# Designing an antibody against PG33: a residue-by-residue walk-through

The target is PG33, a protein from Bacteroidales; the sequence used here may be only one domain of it.

Target sequence: MKAEGDNPMVVNHVSDSCIGAPVYFFFTLNTARLTDVSQKLNLDELARVAKKYDLHVRVTGAADSSTGTSGINDSLSQSRANFIVSELKQRGIPAERITKISRGGIADHLPTEANRHTKVELF

The binder is an antibody Fv, the paired variable domains of a heavy chain (prefix H:) and a light chain (prefix L:). Residues are numbered sequentially along each chain. Most contacts come from the complementarity-determining regions (CDRs), the loops at the tip of each domain.

Starting design: VH: QVQLQQSGPELVRPGVSVKISCKGSGYGNPPILLHWVKQSHAESLEWIGVILPANGAANYNQKFKDKATMTVDISSSTAYLELARLTSEDSAIYYCARVSIVEPEDEYWGQGTLVTVSS VL: DIVMTQTPKFLLVSAGDKVTITCKASQSIYNVLTWYQQKPGQSPKLLIYYADERATGVPDRFTGSGYGTDFTFTISTVQAEDLAVYFCQQGNDYPLTFGGGTKVEIK

A model of the two together, with the target as the first chain:
């Protein structure tokens, strides 16, 4: 099993130390629906920190390459990124501070469900 | 109100192919996925695959990879399922089902197409 | 493939009875389980999604629960119109797979 220090299936505690570190949001297969709504607490903290330090926000959507084709996964990664961008805007992050990236299907994580995510980075 | 209209019943001989249609609307925004499902018996449902109508990208259950071909004609908002080299095991009701990516509770099924393969 | 084992296969009940149907997945599907109702001559209809959420317009007597591998669907007070075959379906991994169905008849 190829496991790294970021286990996306575990809800990460977000604080001011998250600057420069990825924060992950997980979705169910074929959707832009969060696996657990409690993940929205991390959106509140990301928005607070980004506003406190006037940071830029990079939002990267992804899908799992083992459960979809590239065309479907491109659409899923876009929808997942769009959802998180929308949630950040609702929390007061200006659109000009947000860079949106869509990676399509990836194989970065195990278990493969962990590839169904949007990653947020403050910088 | 019915959102998906499938083509009528098919009675075919073994060895030929059949092409089933599924006419819908609103395939673009919000994005949707279209699934195909086989029902051989009242208690036997099998997932054939899924297609993204916007660009025709598809993902197949490996079991059906050499049997089924899914396509979409975007200009007519019509999806197709082609079944090749039919045998009696292909006799079934075939459904299309539309599921929204952003609102997955937004799900609609076609009325089904009966395919009967007579020997 | 994730195997969905659905029990029982058949129930003959009286109006007003409680119906309980179970599905067991061969590996964790988290909460990504759907329950469908298929009345005679009709296509499947979504009742419950993500294990416990009712679709719009589905009566309160239909409930679902579970997480991981063990899932339960309940009709608290069955009515004549609930005569149908019920299916669970896992939506976590490809191929998507269905339970074997439960036929509910009202005597």
């Amino acid at each position: 099993m190829k496991a790294e220090g970021d286990n996306p299936m575990v809800v990460n505690h977000v604080s001011d130390s998250c600057i420069g570190a990825p924060v992950y949001f997980f979705f169910t297969l074929n959707t832009a629906r969060l696996t657990d709504v409690s993940q929205k607490l991390n959106l509140d903290e990301l928005a607070r920190v980004a506003k406190k330090y006037d940071l830029h926000v990079r939002v990267t959507g992804a899908a799992d390459s083992s459960t979809g084709t590239s065309g479907i996964n491109d659409s899923l990664s876009q929808s997942r990124a769009n959802f998180i961008v929308s949630e950040l805007k609702q929390r007061g992050i200006p659109a000009e501070r947000i860079t949106k990236i869509s990676r399509g299907g990836i194989a970065d994580h195990l278990p493969t469900e962990a590839n169904r995510h949007t990653k947020v980075e403050l910088f | 109100q019915v959102q998906l209209q499938q083509s009528g019943p098919e009675l075919v001989r073994p060895g030929v192919s059949v092409k089933i249609s599924c006419k819908g609307s609103g395939y673009g925004n919000p994005p949707i996925l279209l699934h195909w499902v086989k029902q051989s018996h009242a208690e036997s449902l099998e997932w054939i695959g899924v297609i993204l109508p916007a660009n025709g990208a598809a993902n197949y259950n490996q079991k059906f990879k050499d049997k089924a071909t899914m396509t979409v004609d975007i200009s007519s908002s019509t999806a197709y399922l082609e079944l090749a080299r039919l045998t009696s095991e292909d006799s079934a009701i075939y459904y299309c089902a539309r599921v929204s990516i952003v609102e997955p509770e937004d799900e609609y099924w076609g009325q089904g197409t009966l395919v009967t393969v007579s020997s | 493939d994730i195997v969905m084992t659905q029990t029982p296969k058949f129930l003959l009940v009286s109006a007003g009875d409680k119906v309980t149907i179970t599905c067991k997945a061969s590996q964790s599907i988290y909460n990504v389980l759907t329950w469908y109702q298929q009345k005679p001559g009709q296509s499947p209809k979504l009742l419950i999604y993500y294990a416990d959420e009712r679709a719009t317009g589905v009566p309160d007597r239909f409930t679902g629960s579970g997480y991981g591998t063990d899932f339960t669907f309940t009709i608290s007070t069955v009515q004549a119109e609930d005569l149908a075959v019920y299916f669970c379906q896992q939506g976590n991994d490809y191929p998507l797979t269905f339970g074997g169905g439960t036929k509910v008849e009202i005597k």

The site combines loops with stretches of helix. It offers greasy side chains (L29, I72, L76), small or polar residues (T28, N30, T31, T67, G68, T69, G71), and charged ones, notably R33, R116 and E113. In the starting model, H:L33 packed against N30, H:L52 against I72 and H:A57 against G71. H:I101 packed against T31 and L76 and shared a backbone-to-backbone hydrogen bond with A32, while H:P104 lay against T31 and R33. On the light chain, L:Y30 touched M9 and E113, L:Y50 and L:E53 both engaged R33, L:N92 bonded to E113 and R116, and L:Y94 reached L29, N30 and T67.

All structures and binding outcomes here are computed, and none has been tested at the bench. Each step below changed the best design so far, called the incumbent.

## 1. H:A57->S

H:A57->S is likely an improvement in binding, and it became the incumbent. This CDR-H2 residue sat against the target's G71, where alanine offered only a small methyl group. Serine kept that packing and added a hydrogen bond to T69. A small polar side chain probably suits this spot because it can bond to the threonine without demanding much room.

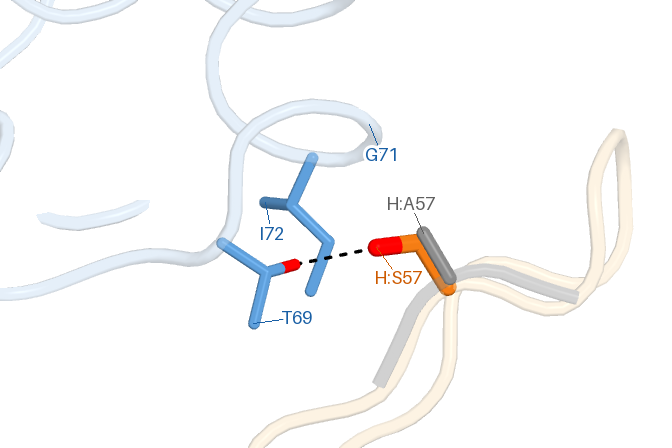
H:A57->S beside the target's T69, G71 and I72, with the old side chain in gray, the new one in orange and the target in blue. The close-ups each come from a single predicted structure, whose polar contacts are dashed; some don't hold up in repeat predictions, and the text doesn't count them.

## 2. L:Y94->R

Carrying L:Y94->R, the modeled complex appears far less stable than the incumbent, which stayed in place. The tyrosine, in CDR-L3, packed on L29 and T67 and hydrogen-bonded to N30. With arginine, the model gave no trustworthy placement, so there are no new contacts to interpret. A long, positively charged chain may simply be a poor substitute for the aromatic ring here.

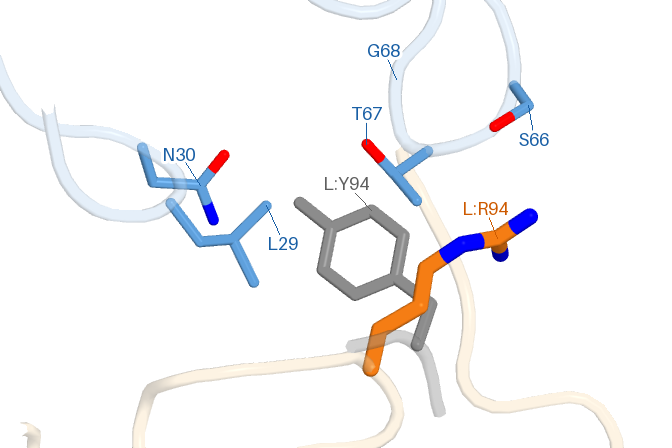
L:Y94->R, with the target's L29, N30, S66, T67 and G68.

## 3. H:V50->W

Checked in silico, H:V50->W looks like a severe binder downgrade, and the incumbent was kept. The valine, in CDR-H2, made only marginal contact with I72. Tryptophan is far larger, and the model could not settle on a reliable arrangement with it. The likely problem is bulk, in a place where the original residue was compact.

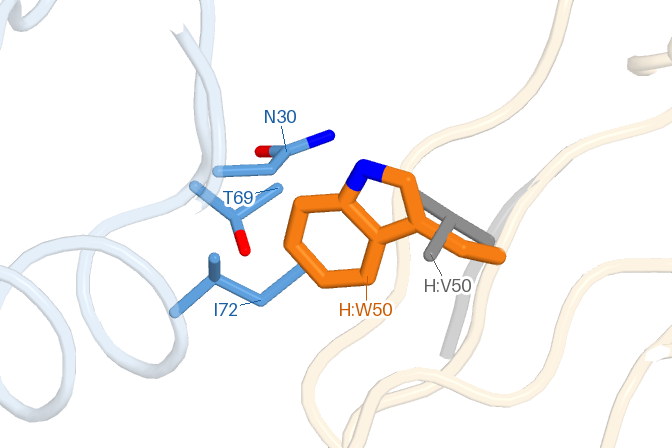
H:V50->W laid onto the earlier design's pose, near the target's N30, T69 and I72.

## 4. L:Y50->S

The predicted binding verdict for L:Y50->S was improved, so the mutation was carried forward alongside H:S57. The tyrosine, in CDR-L2, had packed on T28 and R33 and hydrogen-bonded to T28. Serine gave up nearly all of that, keeping only slight contact with R33.

The surroundings changed too. L:E53 lost its salt bridge with R33, but H:E105 formed one, and L:Y49 packed on the same arginine. Perhaps the smaller side chain left R33 freer to meet these other partners.

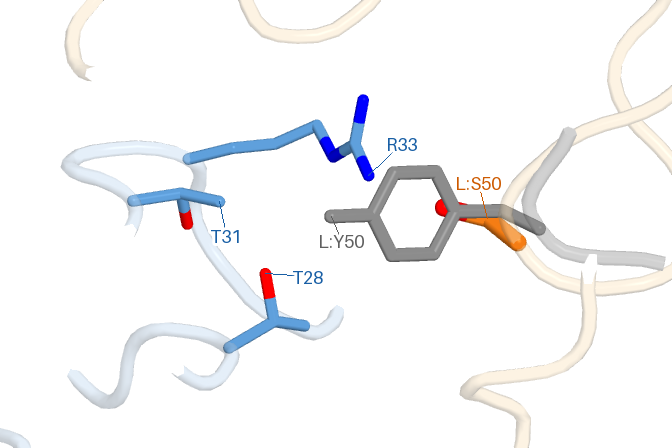
L:Y50->S, with the target's T28, T31 and R33.

## 5. H:L33->I

As a variant of the incumbent, H:L33->I is predicted to be a much weaker binder, and it was dropped. The leucine, in CDR-H1, packed on N30. Isoleucine is equally greasy and the same size, differing only in where its chain branches, yet the model found no dependable pose. The contacts don't explain so large a drop; a sensitivity to side-chain shape is one possibility.

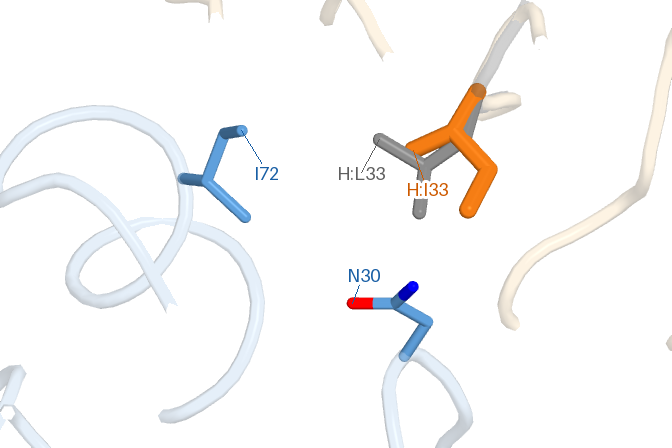
H:L33->I, with the target's N30 and I72.

## 6. H:P104->D

I'd call H:P104->D a predicted loser for binding the target, and the incumbent remained. The proline, in CDR-H3, packed on T31 and R33. Aspartate still packed on R33 and formed a salt bridge with it, which sounds attractive for an acid beside an arginine. But H:E105 lost its own salt bridge with R33, L:Y49 no longer packed there, and contact with T31 disappeared. One acidic partner seems to have replaced another, with no net gain in charge pairing.

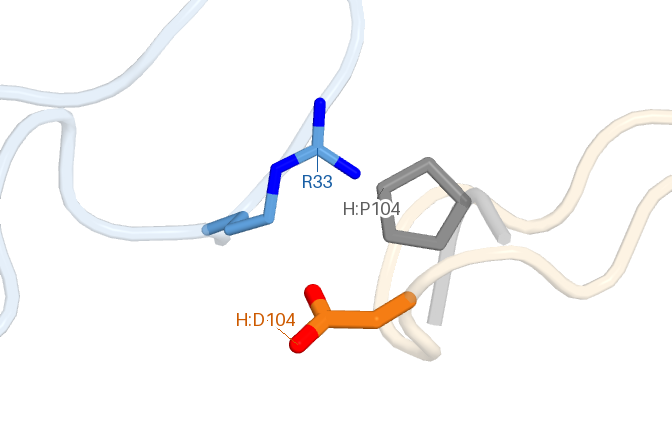
H:P104->D near the target's R33, with the old binder laid onto the new pose.

## 7. H:L52->Y

H:L52->Y is likely a major setback for binding, and the incumbent stood. The leucine, in CDR-H2, packed on the target's I72, a natural match of two greasy side chains. Tyrosine is larger and carries a polar hydroxyl, and no convincing pose emerged with it. The added size probably fits poorly against I72.

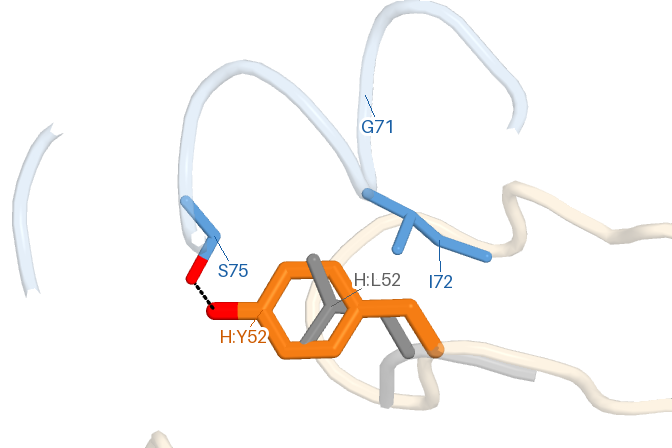
H:L52->Y, with the target's G71, I72 and S75.

## 8. H:S57->A

Carrying H:S57->A, the modeled complex appears far less stable than the incumbent, so serine stayed. This mutation restored the original residue, now in the presence of L:S50. The serine had packed on G71, bonded to T69 and made a further hydrogen bond to the backbone of I72. Alanine kept only the G71 packing. The loss of the hydroxyl, and so of both bonds, is the likeliest reason.

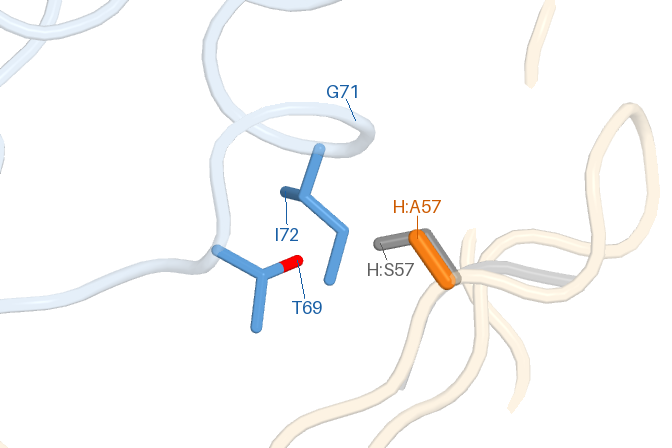
H:S57->A, with the target's T69, G71 and I72.

## 9. L:Y94->E

Checked in silico, L:Y94->E looks like a binder upgrade, and it joined H:S57 and L:S50 in the new incumbent. Glutamate gave up the tyrosine's packing on L29 and its hydrogen bond to N30. It kept contact with T67 and gained a hydrogen bond to the backbone of G68.

Elsewhere, H:S57 lost its bonds to T69 and to the backbone of I72. On contacts alone this looks like a poor trade, so the gain is not fully explained; the new bond to G68 may contribute.

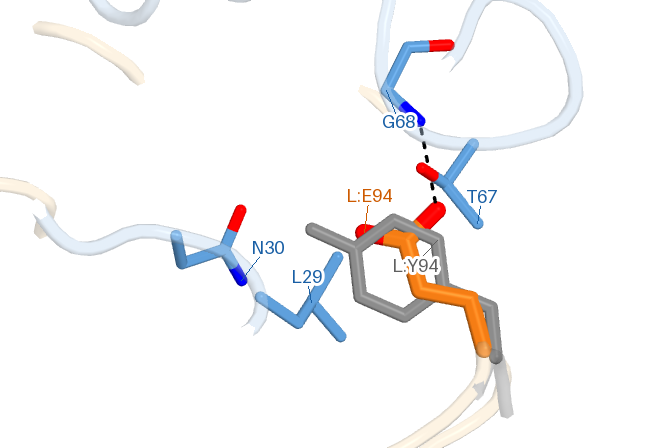
L:Y94->E, with the target's L29, N30, T67 and G68.

## 10. H:I101->P

The predicted binding verdict for H:I101->P was markedly worsened, and the incumbent was retained. The isoleucine, in CDR-H3, packed on T31 and L76 and shared a backbone-to-backbone hydrogen bond with A32. Proline kept that bond and the T31 contact but lost L76. H:P104 also let go of T31, H:E105 lost its salt bridge with R33, and L:Y67 lost its hydrogen bond to N7. A smaller side chain probably fills the space beside L76 less well.

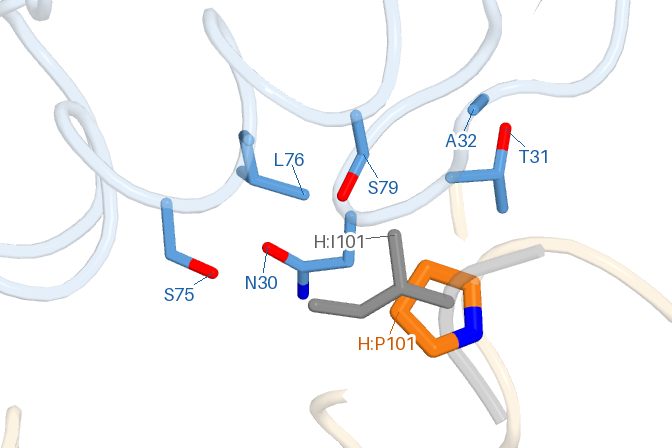
H:I101->P, with the target's N30, T31, A32, S75, L76 and S79.

## 11. H:P104->Q

As a variant of the incumbent, H:P104->Q is predicted to be a far weaker binder, and proline was kept. Glutamine still packed on R33 but lost T31. The H:E105 salt bridge with R33 vanished, as did the packing of L:Y49 on R33 and of L:Y30 on P8. Glutamine has no charge, so it could not make up for the lost salt bridge.

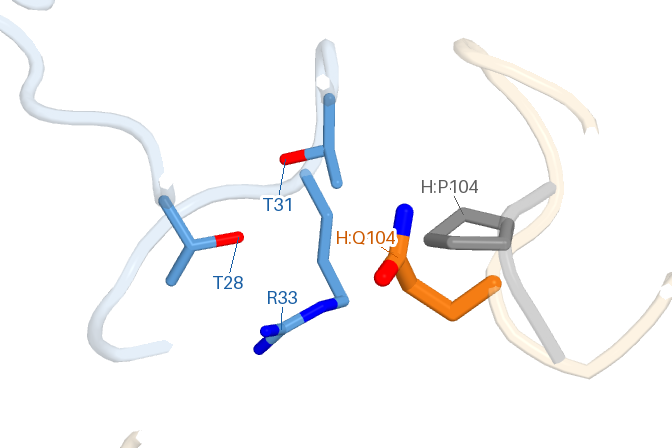
H:P104->Q, with the target's T28, T31 and R33.

## 12. H:P104->K

I'd call H:P104->K a clear predicted loser for binding the target, and the incumbent did not change. The proline's packing on T31 and R33 had no readable replacement, since the model gave no pose worth trusting. Lysine is positively charged, as is R33, so repulsion between them is a reasonable suspicion.

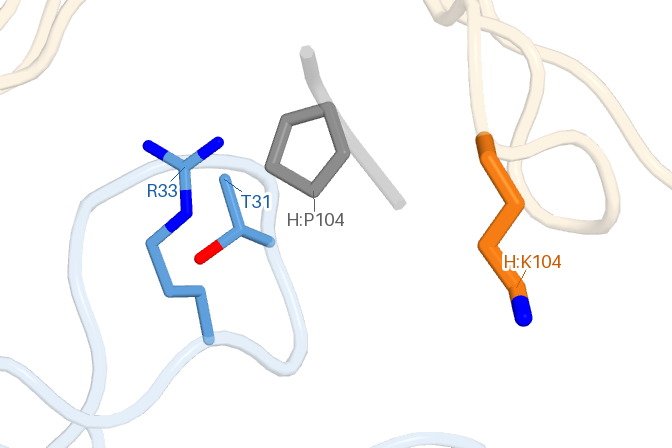
H:P104->K laid onto the earlier design's pose, near the target's T31 and R33.

## 13. H:N59->M

H:N59->M is likely a wash for binding, and the incumbent kept its asparagine. This CDR-H2 residue packed on G68 and T69, and methionine packed on the same two. Since asparagine's contact here was packing rather than a hydrogen bond, a greasier side chain of similar reach could plausibly do the same job.

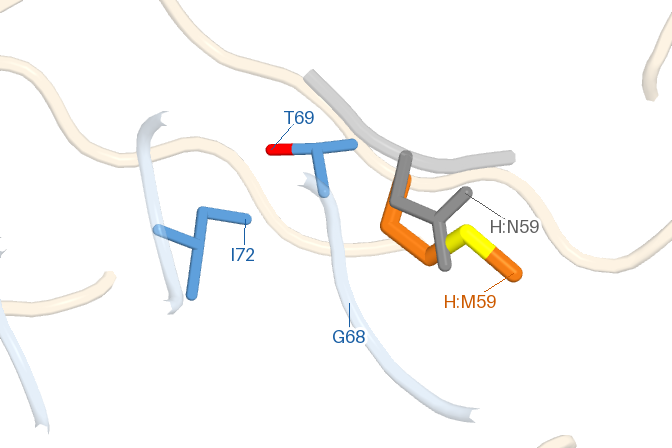
H:N59->M, with the target's G68, T69 and I72.

## 14. H:E105->D

Carrying H:E105->D, the modeled complex appears less stable than the incumbent, which was left unchanged. The glutamate, in CDR-H3, held a salt bridge with R33. Aspartate has the same charge but is shorter, and it held no steady contact with the target, perhaps because it could not reach. L:Y67 also lost its hydrogen bond to N7.

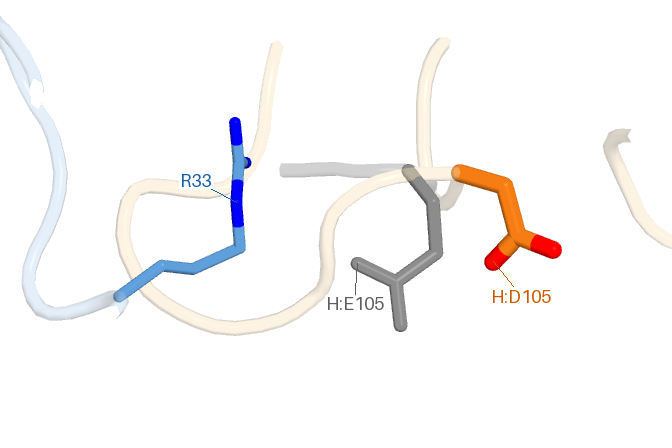
H:E105->D, with the target's R33.

## 15. H:I101->Y

Checked in silico, H:I101->Y looks like a large binder downgrade, and isoleucine stayed. Here the contacts point the other way: tyrosine kept T31, L76 and the backbone bond with A32, then added packing on S75 and S79 and a hydrogen bond to S75. The contacts do not account for the result. Some strain from the added bulk is possible, but the model does not show it.

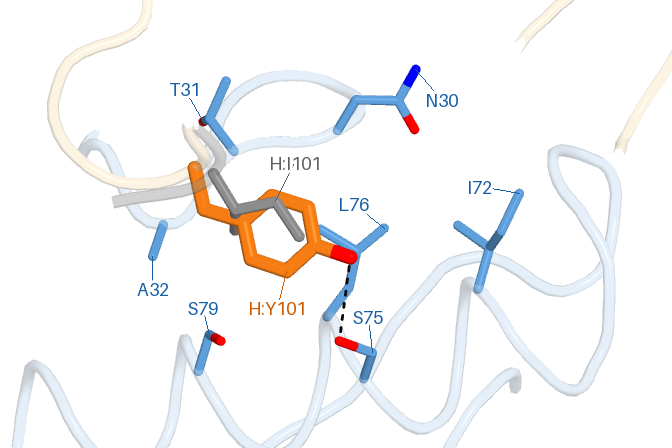
H:I101->Y, with the target's N30, T31, A32, I72, S75, L76 and S79.

## The final design

The best design is the incumbent from step 9. It differs from the start by H:A57->S, L:Y50->S and L:Y94->E, and is predicted to bind far better than the start did.

Final design: VH: QVQLQQSGPELVRPGVSVKISCKGSGYGNPPILLHWVKQSHAESLEWIGVILPANGSANYNQKFKDKATMTVDISSSTAYLELARLTSEDSAIYYCARVSIVEPEDEYWGQGTLVTVSS VL: DIVMTQTPKFLLVSAGDKVTITCKASQSIYNVLTWYQQKPGQSPKLLIYSADERATGVPDRFTGSGYGTDFTFTISTVQAEDLAVYFCQQGNDEPLTFGGGTKVEIK

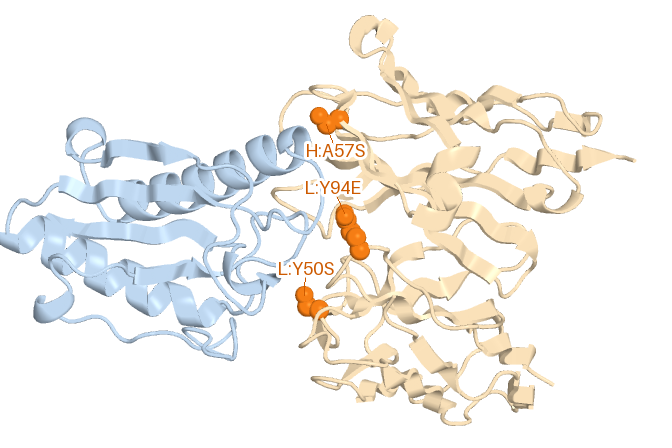
The whole final complex, with the target in pale blue, the binder in pale orange, and the side chains that differ from the start as orange spheres.

## What this target wants from a binder

The predictions favor a compact, greasy heavy-chain core. H:L33 against N30, H:L52 against I72, and H:I101 against T31 and L76 all lost heavily when changed, even to similar or larger greasy residues. H:V50 should stay small, as tryptophan was poorly tolerated there.

R33 favors an acidic partner of the right length: glutamate at H:105 did better than aspartate. Its neighbor H:P104 is best left as proline, since acidic, neutral and basic replacements all did worse. A second acid there brought no benefit.

Small polar residues suit H:57 and L:50. Serine beat alanine at H:57 in both comparisons, although its hydrogen bonds to T69 and I72 are absent from the final model, so their lasting value is uncertain. At L:94, glutamate was favored over tyrosine and arginine fared badly, for reasons only partly visible. H:N59 appears more forgiving.

L:Y30, L:Y49, L:Y67, L:N92 and H:N55 also touch the target in the final model, but they were never varied, so their importance is assumed from contacts alone. The broader caution is to avoid bulk in tight places and positive charge near R33, and not to treat a longer list of contacts as proof of better binding.